How does a small protein grip a surface made largely of charged and polar groups? The site on Thymocyte nuclear protein 1 considered here offers arginines, lysines and amides, with a few aromatic and aliphatic side chains among them. Water already serves the polar groups well, so a binder must replace that water with accurately placed partners and use what nonpolar surface it can find.

The target sequence is: MAERRYWLMKSEPNAYSFTDLTNEDDSTAEWDGVRNYQARNTMRDDMKQGEGVIFYHSNAKPPGAVGTAVIVREGYPDNTAWDPDSEHPDPKSTPENPIWYMVDIKAVSEFKRFVPLREIKETPGLENMPLVKNSRLSVQPVSKEEWDIILELGMND

The starting minibinder, of 85 residues, is: MLSVEEILKILDLTEEEIKKLSTNQFVDELFNGMYEKYDVELNVNDEDDIEGLLEEVIKEASINHPKYFDIVVDIINFYKKLKSQ

Structure prediction before any mutation:
């Protein structure tokens, strides 16, 4: 059987917060607007239904992890790319030849305690996370060990 | 030294589009283009505002991707030239 994998996904809370996700119908939303090829490949090729997601608030004061979600729909074309009125249009991506892909995620739990990036950087076992090394990648893998550590930080007072 | 046409193809943008980019947006486009064209993963840690973001990108390329260093520098210099016009 395939081992369940874990991910971290970044969102600017002024644009789309964890609270916004929890308030969606069935607490489920399309994760659209990703225009990075590495992140696109992760969503298109690697993410599977039922895999865990750390919802991370980027470009915030302070930035940090706020809750968990789960993948509920595997990678499919991001139709906002060919909508010229969307936030991140790309006329090179078309229904006939899609370049950009998205997944659907559903909110699972808000952390009892916000886990700031500064604390993540100081926590043993998290030092090799892409989050600590690469601030510009919005969709990242998380090991099971890293997942367990972050959940412990966020779910325990 | 890369031609303008080669730079535009790597970035998949026109000169006018590149000129409109902020430094942060340009770095995103540069990283994306280098990944797509060359399978090169450029990384920076710029969680806080840092002076010299482009200099940090050049440093990243020199240390971790020396084969592609000249390409990265050429593209950055082109961007700087466009922004100075």
């Amino acid at each position: 059987m395939a081992e369940r994998r874990y991910w971290l996904m970044k969102s600017e809370p002024n644009a789309y917060s964890f609270t916004d996700l929890t308030n969606e119908d069935d607490s489920t939303a399309e994760w659209d607007g990703v225009r990075n090829y590495q992140a696109r490949n992760t969503m298109r090729d690697d993410m599977k239904q039922g895999e865990g997601v750390i919802f991370y608030h980027s470009n915030a004061k302070p930035p940090g992890a706020v809750g968990t979600a789960v993948i509920v729909r595997e990678g499919y074309p991001d139709n906002t790319a060919w909508d010229p009125d969307s936030e991140h249009p790309d006329p090179k991506s078309t229904p006939e030849n899609p370049i950009w892909y998205m997944v659907d995620i559903k909110a699972v739990s808000e952390f009892k305690r916000f886990v700031p990036l500064r604390e993540i950087k100081e926590t043993p076992g998290l030092e090799n996370m892409p989050l600590v090394k690469n601030s510009r990648l919005s969709v990242q893998p998380v090991s099971k060990e890293e997942w367990d550590i972050i959940l412990e930080l966020g779910m325990n007072d | 030294m890369l031609s303008v046409e080669e730079i535009l193809k790597i970035l998949d943008l026109t000169e006018e589009e590149i000129k409109k980019l902020s430094t942060n947006q340009f770095v995103d486009e540069l990283f994306n283009g280098m990944y797509e064209k060359y399978d090169v993963e450029l990384n920076v840690n710029d969680e806080d505002d840092i002076e010299g973001l482009l200099e940090e990108v050049i440093k990243e390329a020199s240390i971790n991707h020396p084969k592609y260093f000249d390409i990265v520098v050429d593209i950055i210099n082109f961007y700087k030239k466009l922004k100075s016009q």

Every gain, loss and neutral result below, like every structure, is a computed estimate and not a measurement. The binder's third helix lies against target residues R35 to Q38 and R136, and the loop after it runs along target V132 to R136. Each variant is compared with the parent sequence, meaning the best design up to that point.

What happens with V to Q at position 27, where the valine in helix 3 rests against target R136? Predicted binding is sharply reduced, and the model finds no reliable placement for the binder. A compact nonpolar group may suit the hydrocarbon stem of the arginine better than a longer, polar amide does.

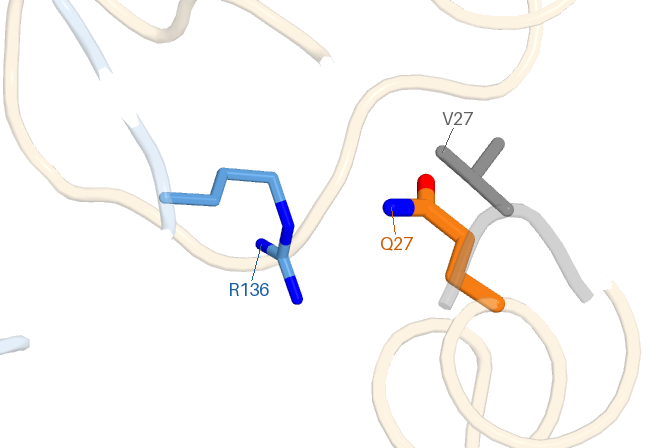
V to Q at position 27 beside target R136, with the old side chain gray, the new one orange and the target blue. These views use one predicted model apiece and draw its polar contacts as dashes; a bond that most other predictions lack is treated as absent in the text.

What about N to V at position 32? This helix 3 asparagine hydrogen bonds to the backbone of target R35 and Y37 and lies against N36 and Y37. The variant is far less likely to bind, by the model, and yields no trustworthy complex. Valine's side chain cannot form hydrogen bonds, which probably leaves that target backbone without a partner.

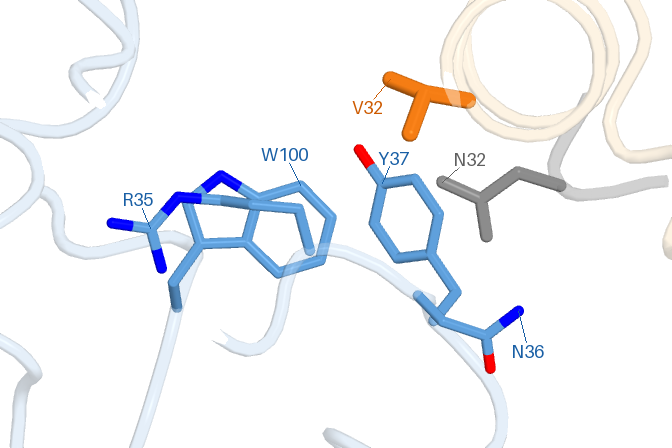
N to V at position 32, with target R35, N36, Y37 and W100.

How does the loop respond to E to V at position 41, where the glutamate both touches target Q38 and hydrogen bonds to it? Predicted binding is improved, and this variant becomes the parent sequence. Valine gives up the hydrogen bond but stays against Q38. An exposed hydrogen bond may be worth little here, while a short, branched side chain could steady the loop.

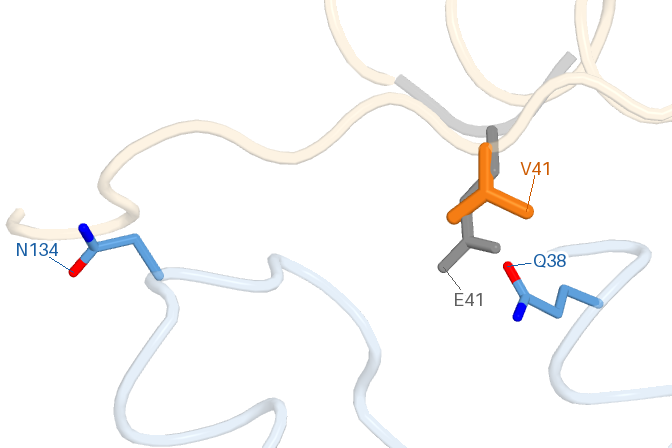
E to V at position 41, with target Q38 and N134.

What follows from N to E at position 45, a loop residue with no lasting target contact in this parent sequence? Predicted binding is essentially unchanged, and the asparagine stays. The glutamate only grazes target R136, apparently too lightly for the opposite charges to help.

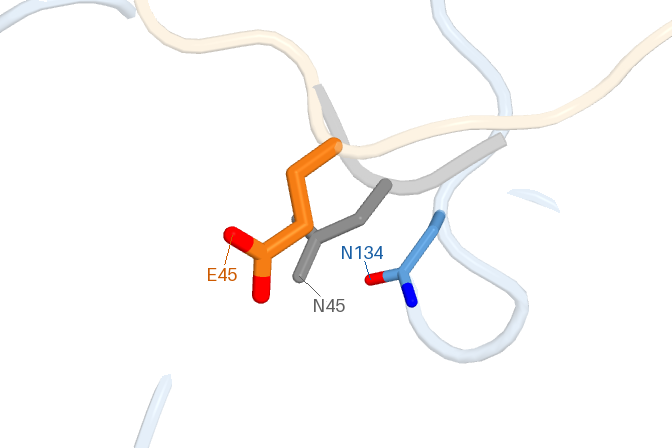
N to E at position 45, with target N134.

How does V to E at position 27 fare, putting an acid where valine lies against target R136? It is computed to be strongly unfavorable. The glutamate does form a salt bridge with R136, but binder N24 loses its backbone hydrogen bond to that arginine. Taken with the glutamine result, this suggests that position 27 needs a compact nonpolar shape more than a complementary charge.

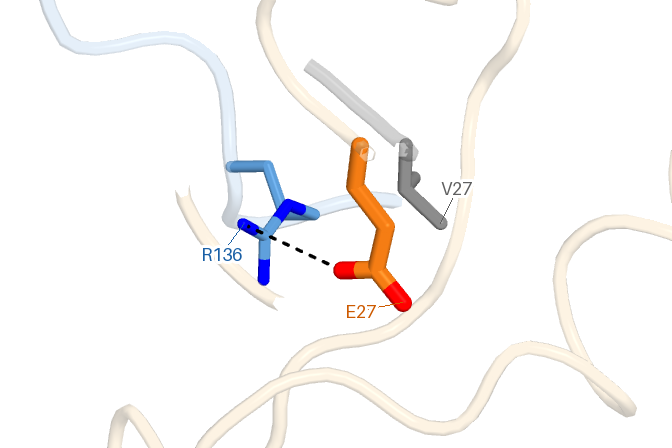
V to E at position 27, with target R136.

What does E to Y at position 47 do, given that this loop glutamate only brushes target L117? The variant is less likely to bind, by the model. Tyrosine finds no stable partner, and binder V44 loses its packing against target R136. The bulky ring may disturb the loop, or the negative charge may be missed near this basic surface.

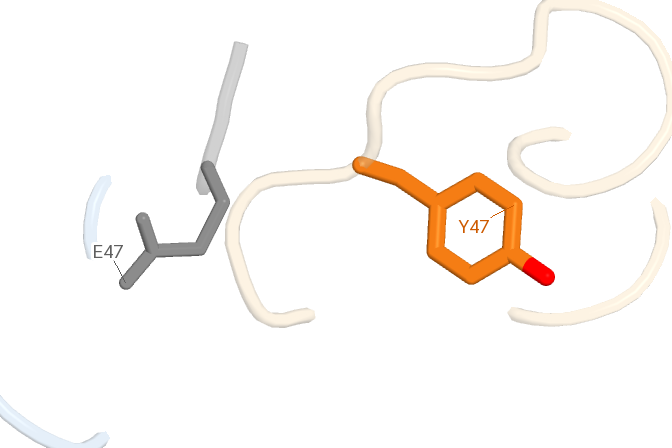
E to Y at position 47, with the old binder laid onto the new pose and no target residue near enough to draw.

Back in helix 3, what comes of F to I at position 31, where the ring leans on target R136? The substitution is predicted to be advantageous and joins V41 in the parent sequence. Isoleucine makes only light contact with target N36 and R136, so direct contacts do not explain the gain. Perhaps the smaller side chain lets its neighbors settle better around the arginine.

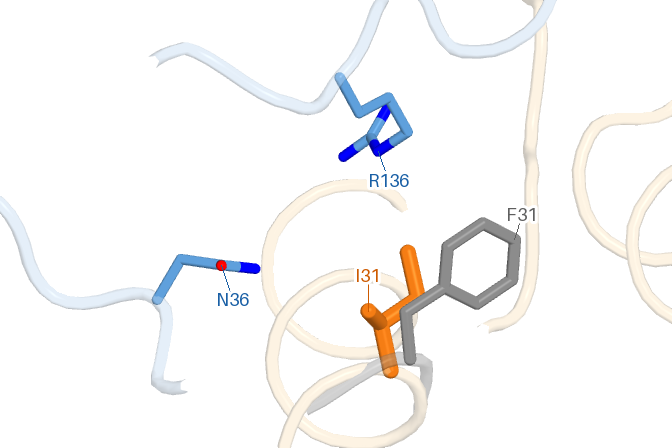
F to I at position 31, with target N36 and R136.

And I to T at position 31, replacing the isoleucine that skims target N36 and R136? Predicted binding is reduced. Threonine holds no steady contact, and the loop suffers too: binder V44 loses its backbone hydrogen bonding with target S135, and binder N45 its bond to the backbone of target V132. The isoleucine may therefore act as a spacer that positions the loop.

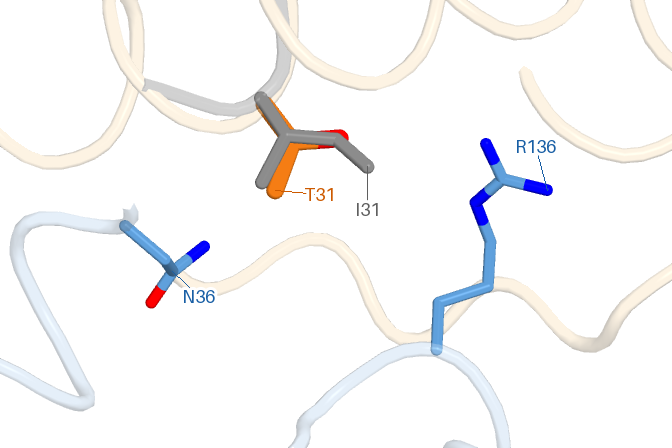
I to T at position 31, with target N36 and R136.

What is the effect of N to P at position 45? In the current parent sequence, this asparagine hydrogen bonds to target S135 and the V132 backbone and rests on K133. Proline is predicted to be tolerated, with no real gain, and is not kept. It lightly touches target N134 and R136 while the loop changes partners. Binder V44 moves its backbone pairing from target S135 to R136, binder D46 gains a salt bridge with target K10, and binder N43 lets go of target N134. These gains and losses plausibly cancel.

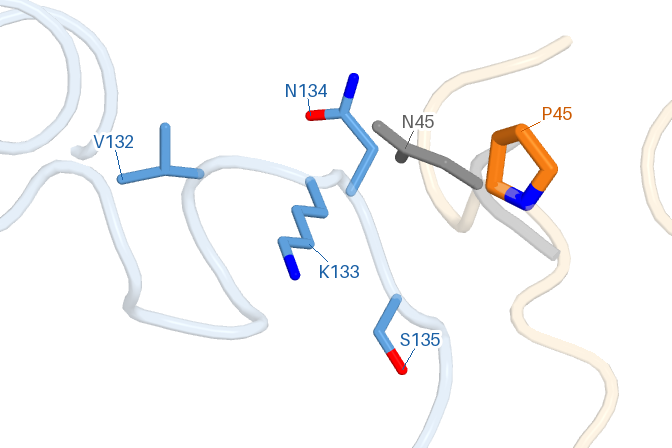
N to P at position 45, with target V132, K133, N134 and S135.

What should we expect from V to Y at position 41, where valine sits against target Q38? This is predicted to be very damaging. Tyrosine keeps the Q38 contact and adds a hydrogen bond to target S135, and binder N45 and D46 pick up contacts with target N134. However, binder N43 loses its hold on N134, and binder V44 its backbone pairing with S135. The large ring seems to push the loop into a poorer arrangement, despite the new bonds.

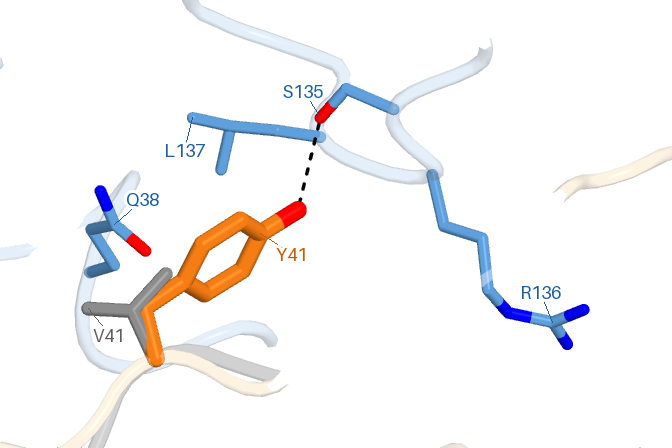
V to Y at position 41, with target Q38, S135, R136 and L137.

How does N to V at position 32 behave now that V41 and I31 are in place? The asparagine still bonds to the backbone of target R35 and Y37 and touches N36 and Y37. Predicted binding is again greatly reduced, with no dependable docked structure. The substitutions elsewhere evidently do not make up for those hydrogen bonds.

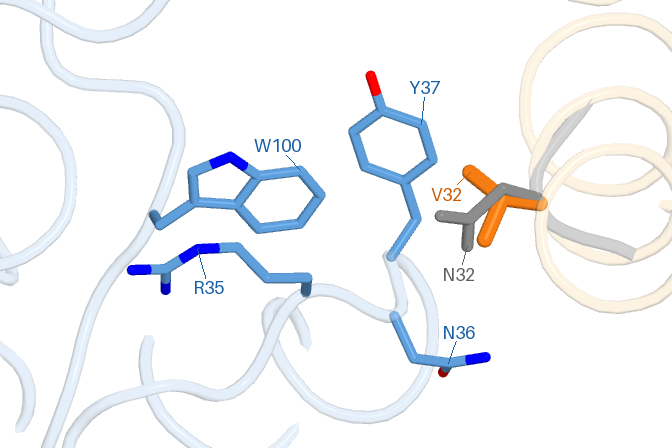
N to V at position 32, laid onto the earlier design's pose, with target R35, N36, Y37 and W100.

What of Y to T at position 35? This helix 3 tyrosine lies across target Y37 and Q38 and hydrogen bonds to target N41. By the model, the variant is much less likely to bind, and its position on the target is uncertain. Threonine retains a hydroxyl, but probably has neither the reach to use it nor the surface to replace the ring.

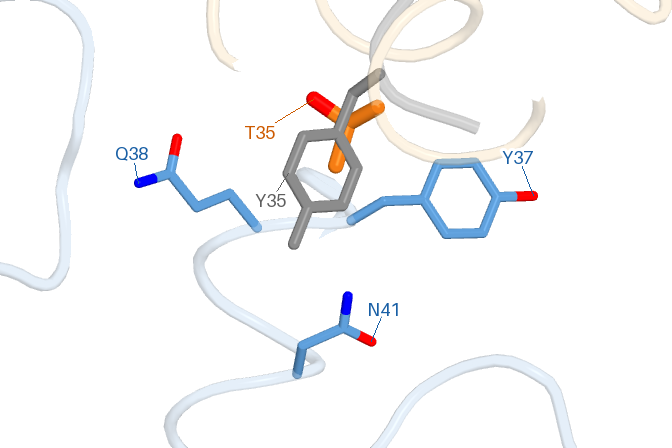
Y to T at position 35, with target Y37, Q38 and N41.

Where does V to L at position 41 lead, exchanging one aliphatic residue for another against target Q38? The change is computed to be highly unfavorable. Leucine still touches Q38, so the contacts offer no explanation. Since valine outranks glutamate, tyrosine and leucine, its short length and branching close to the backbone may be what suits this loop.

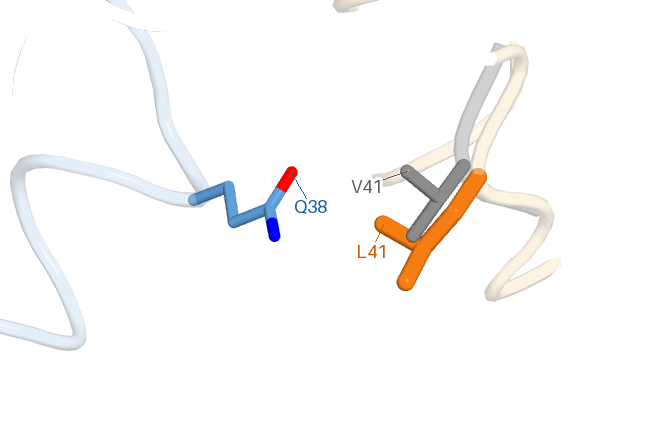
V to L at position 41, with target Q38.

What happens when I to V at position 31 trims a carbon from the side chain that brushes target N36 and R136? The substitution is predicted to diminish binding greatly. Valine just reaches R136, and the hydrogen bonds from binder V44 and N45 to target S135 and V132 disappear, as they do with threonine. This supports the idea of a spacer of particular size, although the contacts do not show why valine fares worse than threonine.

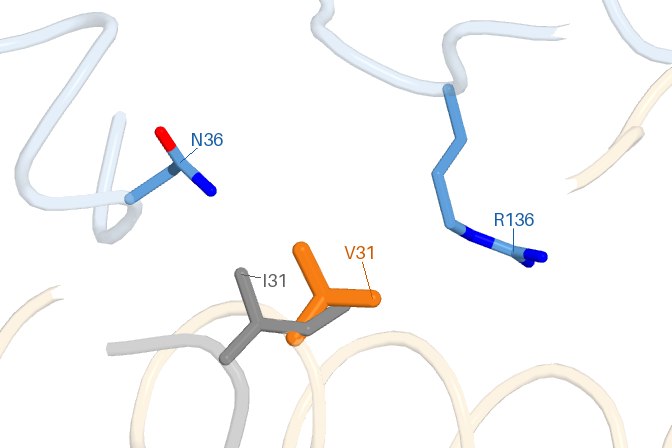
I to V at position 31, with target N36 and R136.

How does Y to N at position 35 turn out, with an amide replacing the ring that covers target Y37 and Q38 and bonds to target N41? Predicted binding is severely reduced, and no convincing complex emerges. As with threonine, a short polar group seems unable to supply the tyrosine's combination of breadth and length.

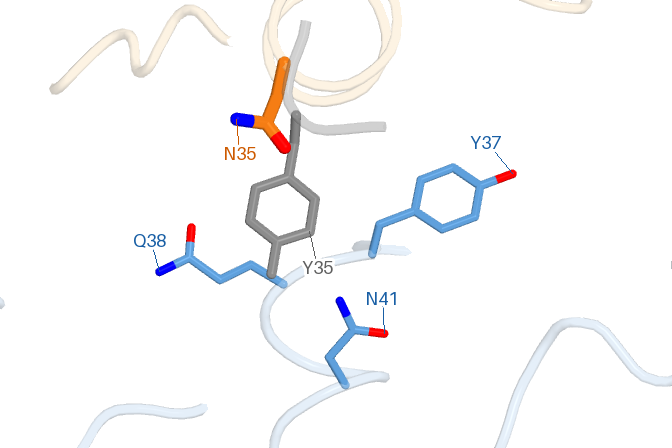
Y to N at position 35, with target Y37, Q38 and N41.

What about Y to F at position 38, which removes the hydroxyl from a helix 3 residue with no persistent target contact? It is predicted to be strongly damaging. Phenylalanine makes no steady contact either, but the binder shifts on the target, and its V44 and N45 lose their hydrogen bonds to target S135 and V132. The hydroxyl may help maintain the binder's own shape, though the interface contacts cannot establish this.

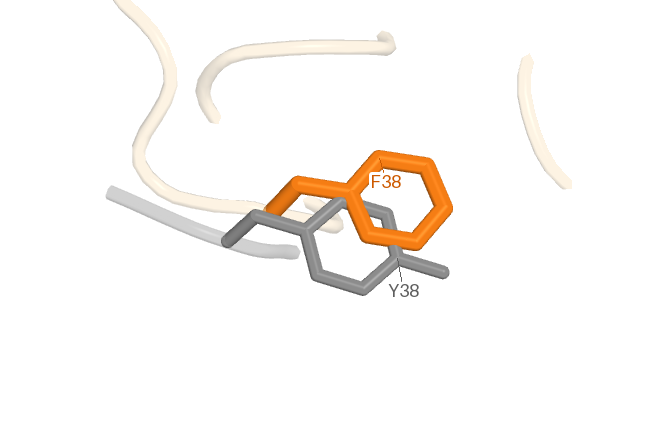
Y to F at position 38, with no target residue near enough to draw.

What results from E to D at position 47? In this parent sequence, the glutamate lies against target L117 and S135 and has a backbone hydrogen bond to S135. The substitution is predicted to boost binding and is carried forward. Aspartate retains only the L117 contact, so its own contacts do not account for the gain. A shorter, less flexible acid may fit the loop better while preserving the charge that tyrosine removes.

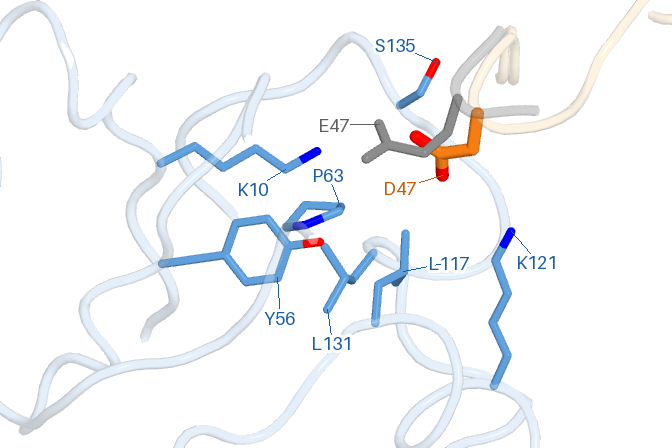
E to D at position 47, with target residues including K10, L117, K121 and S135.

How does N to H at position 32 compare, placing a polar ring where the amide bonds to the backbone of target R35 and Y37 and nestles against N36 and Y37? It is computed to be very unfavorable, and the model cannot place the binder with confidence. Histidine can form hydrogen bonds, unlike valine, so the position appears to require asparagine's size and geometry as well as its polarity.

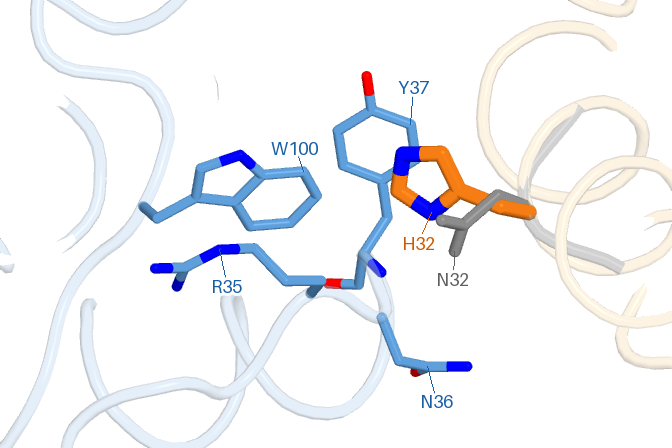
N to H at position 32, laid onto the earlier design's pose, with target R35, N36, Y37 and W100.

The best design of the series combines F to I at position 31, E to V at position 41 and E to D at position 47. By the model, it is far more likely to bind than the starting design, and its interface is predicted with confidence.

Its sequence is: MLSVEEILKILDLTEEEIKKLSTNQFVDELINGMYEKYDVVLNVNDDDDIEGLLEEVIKEASINHPKYFDIVVDIINFYKKLKSQ

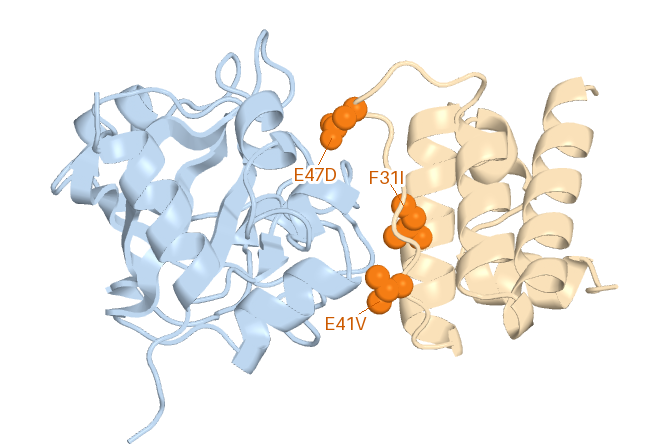
The whole final complex, with the target pale blue, the binder pale orange and the side chains that differ from the start as orange spheres.

What, then, does this target want from a binder? On helix 3, the predictions favor asparagine at position 32 to bond with the backbone of target R35 and Y37, and tyrosine at 35 to cover target Y37 and Q38 and reach target N41. Around target R136, they favor a compact valine at 27 and a medium-sized isoleucine at 31, while binder N24, D28 and D46, which are not varied here, supply hydrogen bonds and salt bridges.

In the loop, the predictions favor valine at 41 against target Q38 and a short acid at 47 beside target L117. Position 45 is more permissive, accepting glutamate or proline. The backbone pairing of binder V44 with target S135 seems worth preserving, since several damaging variants lose it and the tolerated proline variant replaces it with a pairing to R136. In the best design, binder D12 and D48 also form salt bridges with target K92 and K121, respectively.

The predictions argue against longer polar residues at 27, valine or histidine at 32, short polar residues at 35, side chains smaller than isoleucine at 31 or larger than valine at 41, and tyrosine at 47. They also favor keeping the hydroxyl of binder Y38, even though that residue has no steady contact with the target.